User: The target is a tail fiber assembly protein from Enterobacteriaceae: MEISESEWKTLINAQSVTKMITCGENGHPVIVDRPSPTPEQLALINDEKKSALIAEATNVIAPLQDAVDLGMATDDETKLLLAWKKYRVLLMRVNVVKPEWPMHPNK

The starting binder is a nanobody: QVQLQESGGGLVQAGGSLRLSCVASGRAFELSIMVWFRQAPGKERKFVAAIDGGLPTYAESVKGRFTISRDNAKNTVHLQMNSLKPEDTAVYYCHSYNPYIGLEYWGKGTQVTVSS

Co-folded model of the target and the binder:
Amino acid sequence: MEISESEWKTLINAQSVTKMITCGENGHPVIVDRPSPTPEQLALINDEKKSALIAEATNVIAPLQDAVDLGMATDDETKLLLAWKKYRVLLMRVNVVKPEWPMHPNK
Amino acid sequence: QVQLQESGGGLVQAGGSLRLSCVASGRAFELSIMVWFRQAPGKERKFVAAIDGGLPTYAESVKGRFTISRDNAKNTVHLQMNSLKPEDTAVYYCHSYNPYIGLEYWGKGTQVTVSS
């Protein structure tokens, strides 16, 4: 009897943010609080977040840029392109040690 | 952006062994929960094993036969599959979840076929 991907994700996503399982002194599993990241680990986490946000922005920008390049962009597409390009430029400048995250264009 | 690459799949006789590997790109590998899923034809993807913080977790159908392990220095997770059965035939997927930022990634999968 195997659990599905969606059942697994529900259980792990609901618990794994704050808790993890480790081995107790008598060999039985125990649930503990997930450790807070060290400053070095925070920089790694922020670097991964920065990379993911730049990739998202790049994926959004590509078809909008194509539309502009082909002379097919609507006024809304042109405005959206400029907003996402500004966002990506600000992301590229984020300092992963002391991050200041730019506002996401859909917020 | 994390990319996952599985290897080690193939055709094996029942009772045999295979060792799957998954190499992850990215610098926060040690903070991720690494998971193996499998999908048999016409079925939904099912959990096989996970490793989080030091303790592995296994589906009941594979306990005692499969072992998950990770090498943080090489950004690699392994699945040692022993005593393979025809019902283990599936595409095996590597999955990464970072609980601190909520990002997840999937590999493209590797085929495992166990013949009788």

Where do they meet?

Advisor: The nanobody's CDR1 and CDR3 loops lie against a target helix that includes Gln41, Leu44, Ile45 and Glu48. Its framework meets the target's N-terminal stretch and Trp8, while CDR2 reaches Arg34. Numbering runs sequentially along each chain, not by an antibody scheme. All structures and binding effects here are computed, not measured. Each variant is compared with the parent, the best design so far.

User: What do asparagine in place of Arg27 and phenylalanine in place of Ile101 do to affinity?

Advisor: They lower predicted affinity. In CDR1, Asn27 still touches the target's Leu44 but lacks arginine's salt bridge to Asp47. In CDR3, Phe101 stays against the target's Ile45 and trades Glu48 for Lys49. Either replacement could be responsible, and neither is kept.

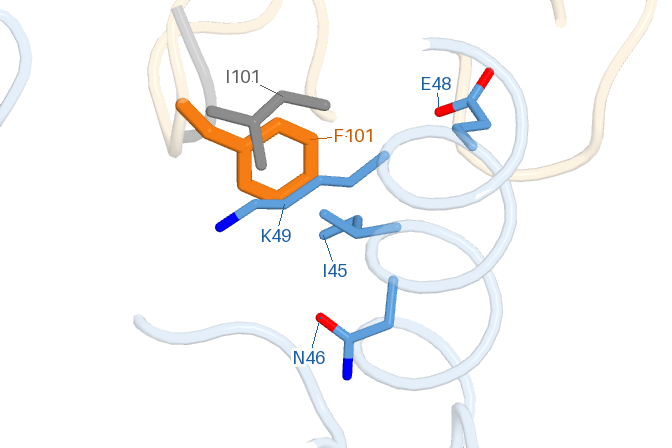
Phenylalanine in place of Ile101 near Ile45, Glu48 and Lys49, with the old side chain gray, the new one orange and target residues blue. Here and below, any dashes link polar atoms that lie close in one sampled model; only those that persist from model to model count as bonds in the text.

User: Suppose we put glutamine in place of Pro99 and phenylalanine in place of Tyr100. Is that an upgrade?

Advisor: No, a large predicted downgrade, with no reliable pose. In the parent, both CDR3 residues rest on the target's Arg34. Tyr100 also packs against the target's Pro37 and Ile45 and hydrogen bonds to the backbone of Pro35. Losing proline's rigidity or tyrosine's hydroxyl could unsettle this loop, but the effects can't be separated.

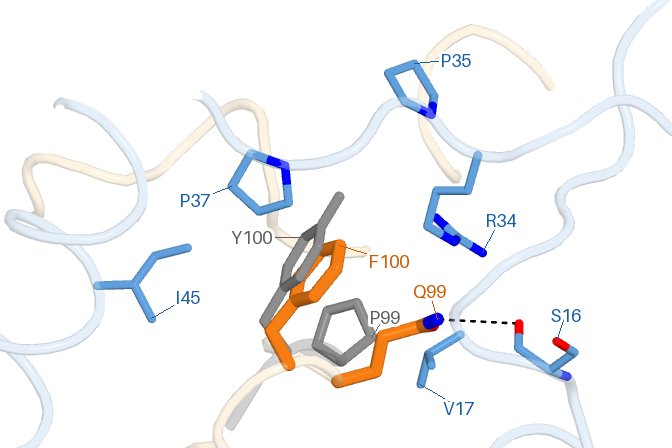
Glutamine in place of Pro99 and phenylalanine in place of Tyr100, near the target's Arg34, Pro35, Pro37 and Ile45.

User: Does proline in place of Arg27 cost us anything in binding?

Advisor: No, it gains predicted binding, and this variant becomes the parent. The salt bridge and Leu44 contact give way to packing against the target's Asp47 and Glu48. The binder's Gln1 now reaches the target's Ala55, while its Val2 and the backbone of Ala28 engage Glu48. Proline restricts the backbone, so it may hold CDR1 in a shape that suits this helix.

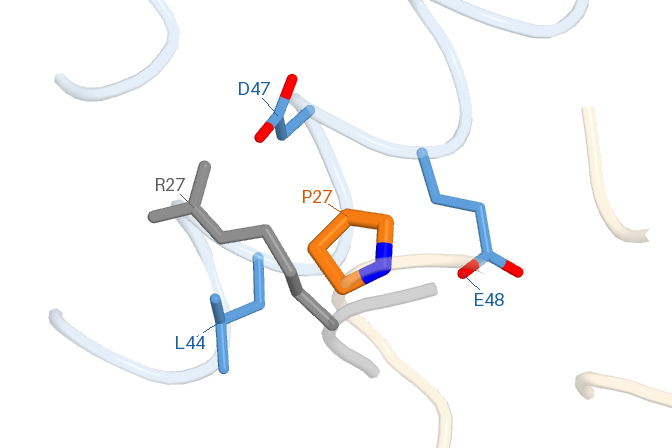
Proline in place of Arg27, beside the target's Leu44, Asp47 and Glu48.

User: Do glycine in place of Ala59 and phenylalanine in place of Ile101 render the binder less effective?

Advisor: Yes, it is predicted to bind less well. Ala59, in CDR2, only grazes the target's Glu2, and glycine makes no lasting contact. Phe101 again trades the target's Glu48 for Lys49. Its presence in both weaker variants suggests the ring fits poorly, though glycine could also loosen the backbone. The parent stays.

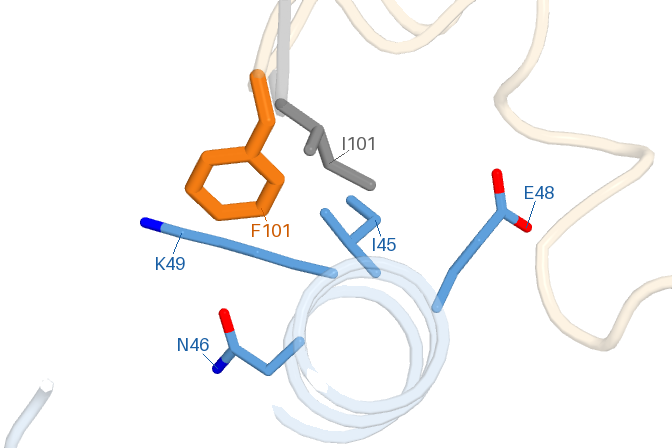
Phenylalanine in place of Ile101, near the target's Ile45, Glu48 and Lys49.

User: What does lysine in place of Glu30 do to affinity?

Advisor: It lowers it in the prediction. Glu30, in CDR1, hydrogen bonds to the target's Gln41, whereas lysine merely brushes Gln41 and Leu44. A carboxylate can accept a hydrogen bond from glutamine's amide and lysine cannot, which probably explains the loss. Glu30 is kept.

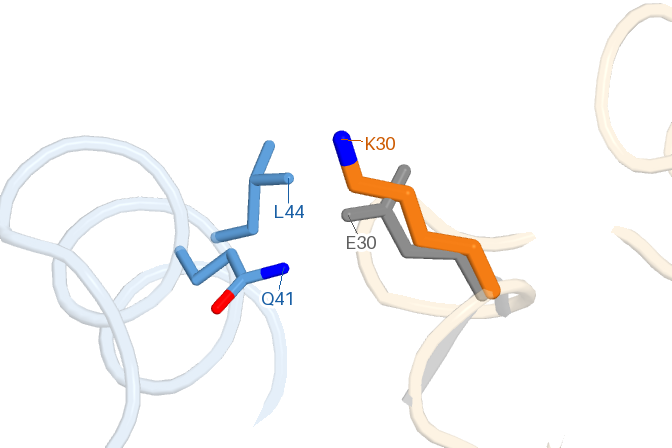
Lysine in place of Glu30, beside the target's Gln41 and Leu44.

User: Would tyrosine in place of Leu31 and lysine in place of Leu55 be an upgrade?

Advisor: No, a steep computed downgrade. In CDR1, Tyr31 keeps leucine's contacts with the target's Gln41 and Ile45 and adds Leu44, but the binder's Glu30 loses its hydrogen bond to Gln41. Binder position 55, in CDR2, only skims the target's Met20 and Thr22 either way. The large ring may crowd its neighbours, though lysine could contribute too.

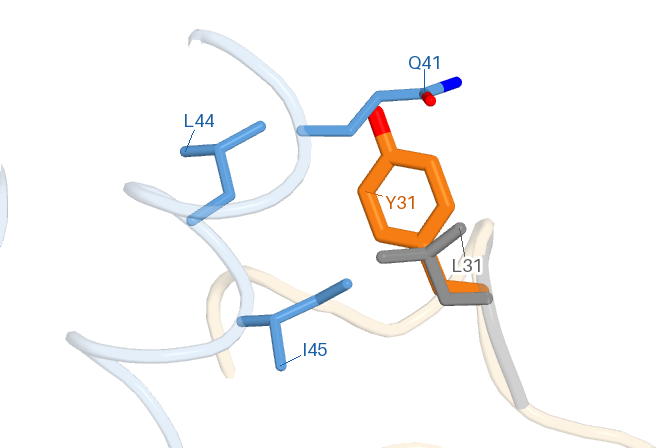
Tyrosine in place of Leu31, near the target's Gln41, Leu44 and Ile45.

User: Does isoleucine in place of Tyr97 cost us any binding?

Advisor: No real cost; predicted binding holds about level. This CDR3 residue shifts from the target's Ile12 to Trp8, one hydrophobic partner for another, and contacts elsewhere are both gained and lost. The position seems to tolerate either side chain, but without a clear gain the parent keeps tyrosine.

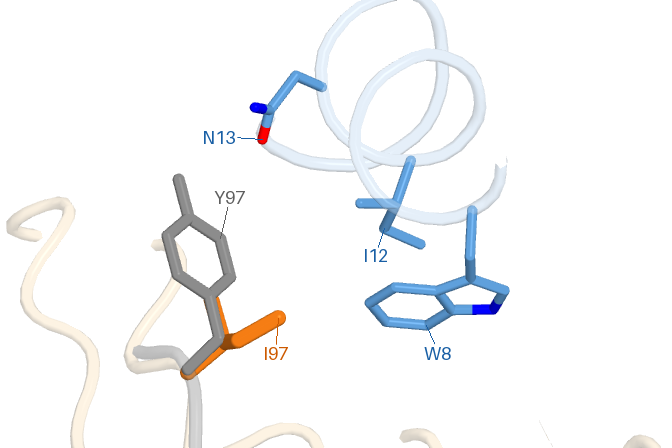
Isoleucine in place of Tyr97, near the target's Trp8, Ile12 and Asn13.

User: Do proline in place of Val35 and threonine in place of Ile101 make the binder less effective?

Advisor: Yes, modelled binding weakens. Pro35, at the end of CDR1, sits on the target's Trp8 as valine does. The smaller, more polar Thr101 hardly reaches the target's Ile45 and Lys49, and the binder's Gln1, Val2 and Ala28 lose contacts with that helix. Thinner packing is a plausible cause, but proline may also strain the binder's backbone. Both are dropped.

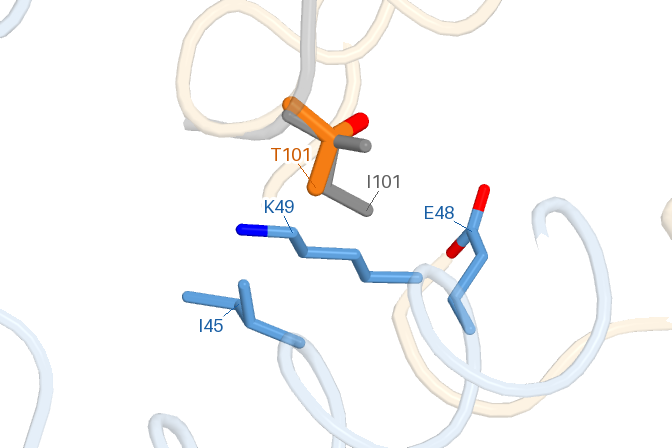
Threonine in place of Ile101, near the target's Ile45, Glu48 and Lys49.

User: What do asparagine in place of Phe29 and threonine in place of Leu31 do to affinity?

Advisor: They raise predicted affinity, and both pass into the new parent. Phe29 scarcely touches the target's Glu48. Asn29 hydrogen bonds to it and to the backbone of Leu44, while also packing against Leu44. Thr31 keeps leucine's contacts with the target's Gln41 and Ile45. The binder's Ala28 loses its contacts, but its Asn98 gains a hydrogen bond to Glu48, and its Gln1 and Pro27 engage the target's Ser51. An amide suits these polar partners, although neither replacement can take the credit alone.

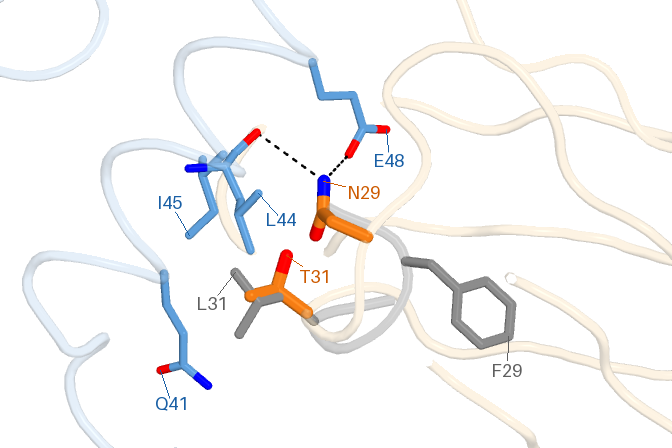
Asparagine in place of Phe29 and threonine in place of Leu31, beside the target's Gln41, Leu44, Ile45 and Glu48.

User: Suppose we swap in methionine in place of Tyr105. Is that an upgrade?

Advisor: No, predicted binding falls sharply. Tyr105, in CDR3, only grazes the target's Glu48 and Ala52, and methionine grazes just Glu48, so direct contacts explain little. Elsewhere, the binder's Ser32 gains a hydrogen bond to Glu48, but its Asn29, Gln1 and Ile101 lose their holds on the target's Glu48, Ser51 and Ile45, respectively. The ring may brace the surrounding loops, and it stays.

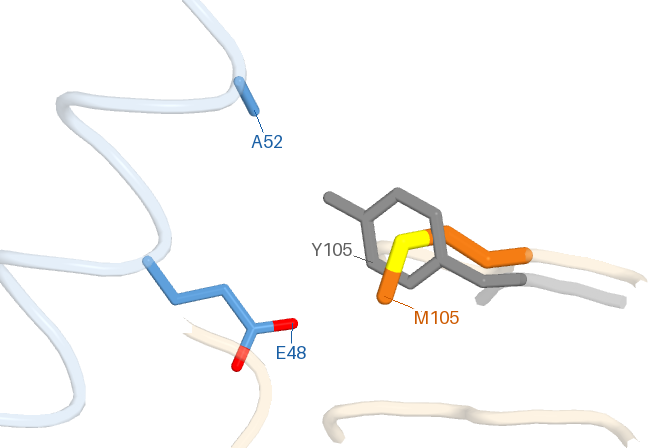
Methionine in place of Tyr105, near the target's Glu48 and Ala52.

User: Do isoleucine in place of Pro27 and methionine in place of Ile101 cost us anything?

Advisor: Yes, much predicted binding is lost, and no dependable pose emerges. In the parent, Pro27 lies against the target's Asp47, Glu48 and Ser51, and Ile101 against Ile45, Glu48 and Lys49. Both replacements add flexibility where the binder meets the same helix, which may matter, but their shares are unknown.

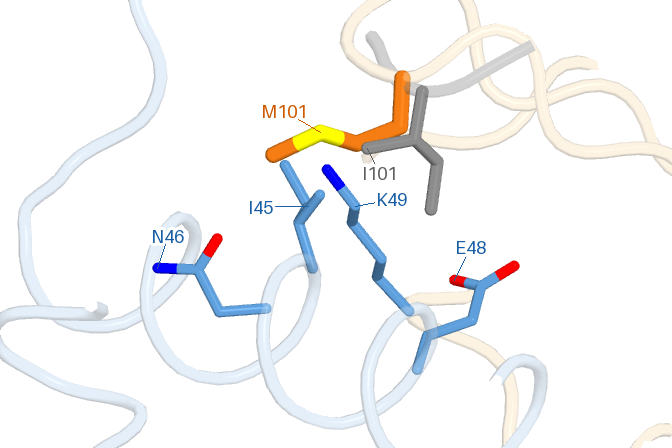
Methionine in place of Ile101, near the target's Ile45, Glu48 and Lys49.

User: Does leucine in place of Pro27, on its own, render the binder less effective?

Advisor: Yes, far less effective by the prediction. Leucine gives up proline's packing and just brushes the target's Glu48. The binder's Ala28 regains contacts, but its Gln1 lets go of the target's Ser51 and Ala55, and its Asn29 loses the hydrogen bond to Leu44's backbone. This suggests proline's value lies in shaping the loop, which a hydrophobic side chain alone can't do.

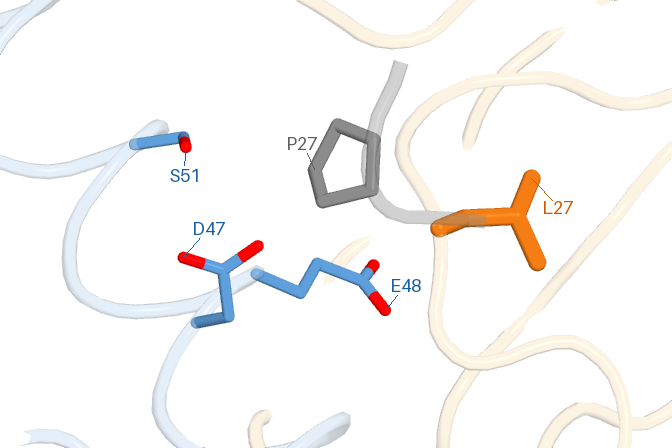
Leucine in place of Pro27, beside the target's Asp47, Glu48 and Ser51.

User: What do phenylalanine in place of Thr31 and aspartate in place of Ile101 do to affinity?

Advisor: They lower predicted affinity greatly, leaving no trustworthy pose. Both parent residues rest on the target's Ile45. Phe31 may be too bulky, as tyrosine may be there, while Asp101 would put a negative charge beside that hydrophobic residue and the target's Glu48. Either could be at fault.

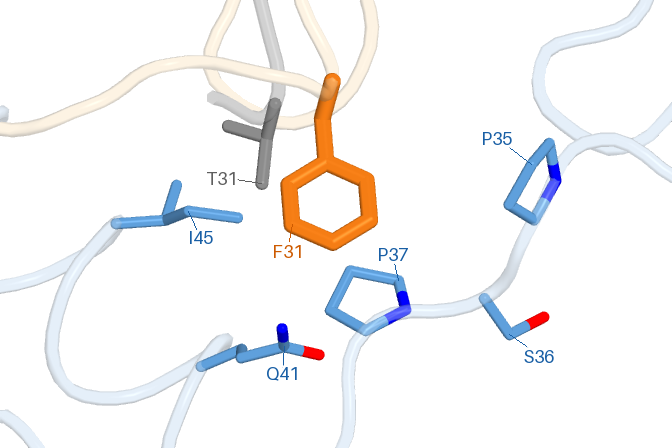
Phenylalanine in place of Thr31, near the target's Pro37, Gln41 and Ile45.

User: Would asparagine in place of Asp52 be an upgrade?

Advisor: No, a predicted downgrade. Asp52, in CDR2, forms a salt bridge with the target's Arg34 and packs against Met20. Asparagine is nearly the same size but neutral, and it makes only glancing contact with either. The charge is therefore probably what counts, and aspartate stays.

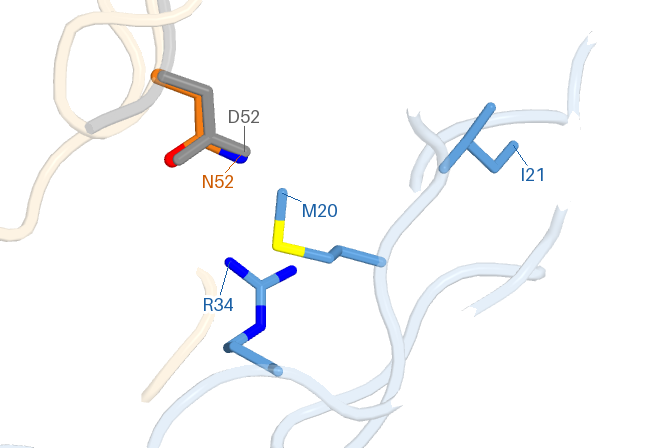
Asparagine in place of Asp52, near the target's Met20 and Arg34.

User: Does proline in place of Glu30 cost us anything?

Advisor: Yes, the computed loss is large. Proline packs against the target's Leu44 but gives up the hydrogen bond to Gln41, and the binder's Asn29 loses its bond to Leu44's backbone. Like lysine, proline removes the carboxylate, and it may also bend CDR1 out of position.

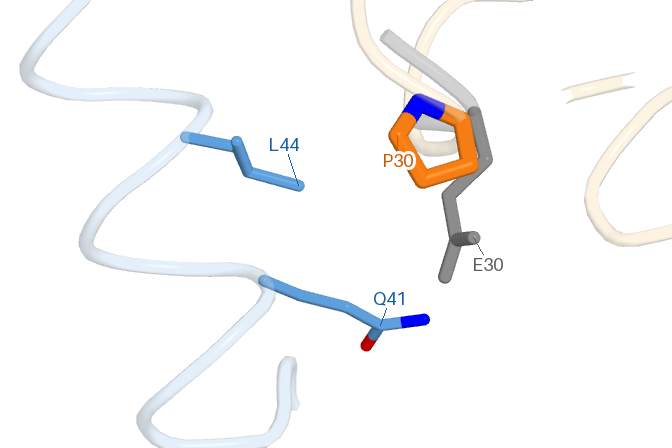
Proline in place of Glu30, beside the target's Gln41 and Leu44.

User: Do aspartate in place of Ile33 and asparagine in place of Asp52 leave the binder less effective?

Advisor: Yes, far less effective in the prediction, with no convincing pose. Ile33, in CDR1, normally rests on the target's Trp8 and Ile12. Asn52 alone causes a smaller drop, so the extra damage probably comes from putting aspartate's charge against that hydrophobic patch.

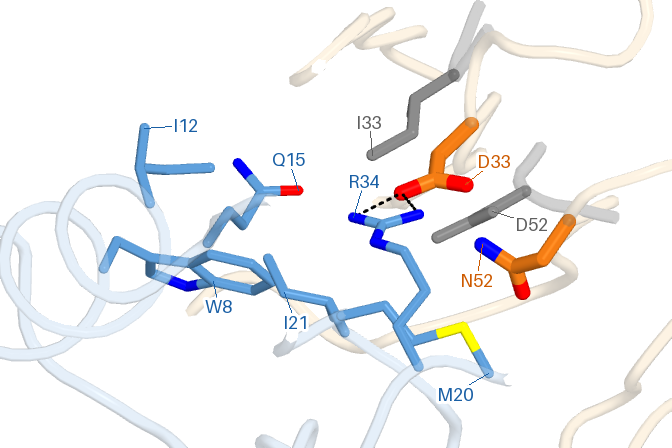
Aspartate in place of Ile33 and asparagine in place of Asp52, near the target's Trp8, Ile12, Met20 and Arg34.

User: Which design comes out best?

Advisor: The one carrying Pro27, Asn29 and Thr31. It is predicted to bind far better than the start, though its modelled interface is only moderately certain. Its sequence is: QVQLQESGGGLVQAGGSLRLSCVASGPANETSIMVWFRQAPGKERKFVAAIDGGLPTYAESVKGRFTISRDNAKNTVHLQMNSLKPEDTAVYYCHSYNPYIGLEYWGKGTQVTVSS

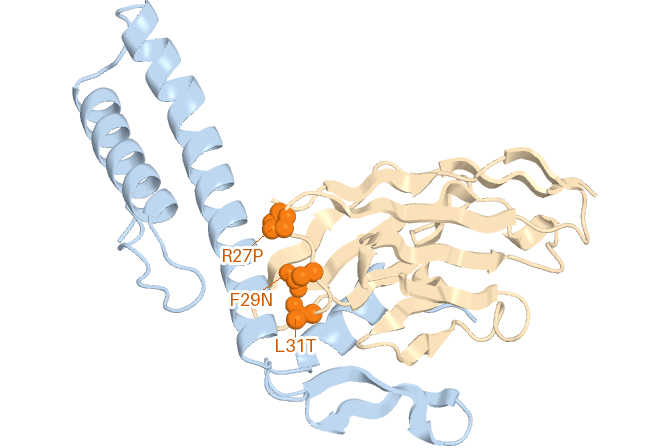
The final complex, with the target pale blue, the binder pale orange and side chains that differ from the start as orange spheres.

User: So what does this target want from a binder?

Advisor: Along the target helix from Gln41 to Ala55, the predictions favor a CDR1 with rigid proline at 27, hydrogen-bonding asparagine at 29, glutamate at 30 and a modest, nonaromatic side chain at 31. They favor keeping Tyr105 despite its light contact, and Ile101, although that residue is only ever replaced alongside another.

Near the target's Arg34, they favor a negative charge at binder position 52 and the Pro99 and Tyr100 pair. The target's Trp8 and Ile12 appear to want hydrophobic cover from binder positions 33, 35 and 97, with tyrosine or isoleucine acceptable at 97. The framework salt bridges to the target's Glu2 and Glu5, and Glu104's to Lys9, also carry the modelled interface but are untested.

The predictions argue against giving up Pro27, replacing Glu30 with lysine or proline, or neutralizing Asp52. More tentatively, they disfavor aromatic rings at binder positions 31 and 101 and charges against the target's hydrophobic patches.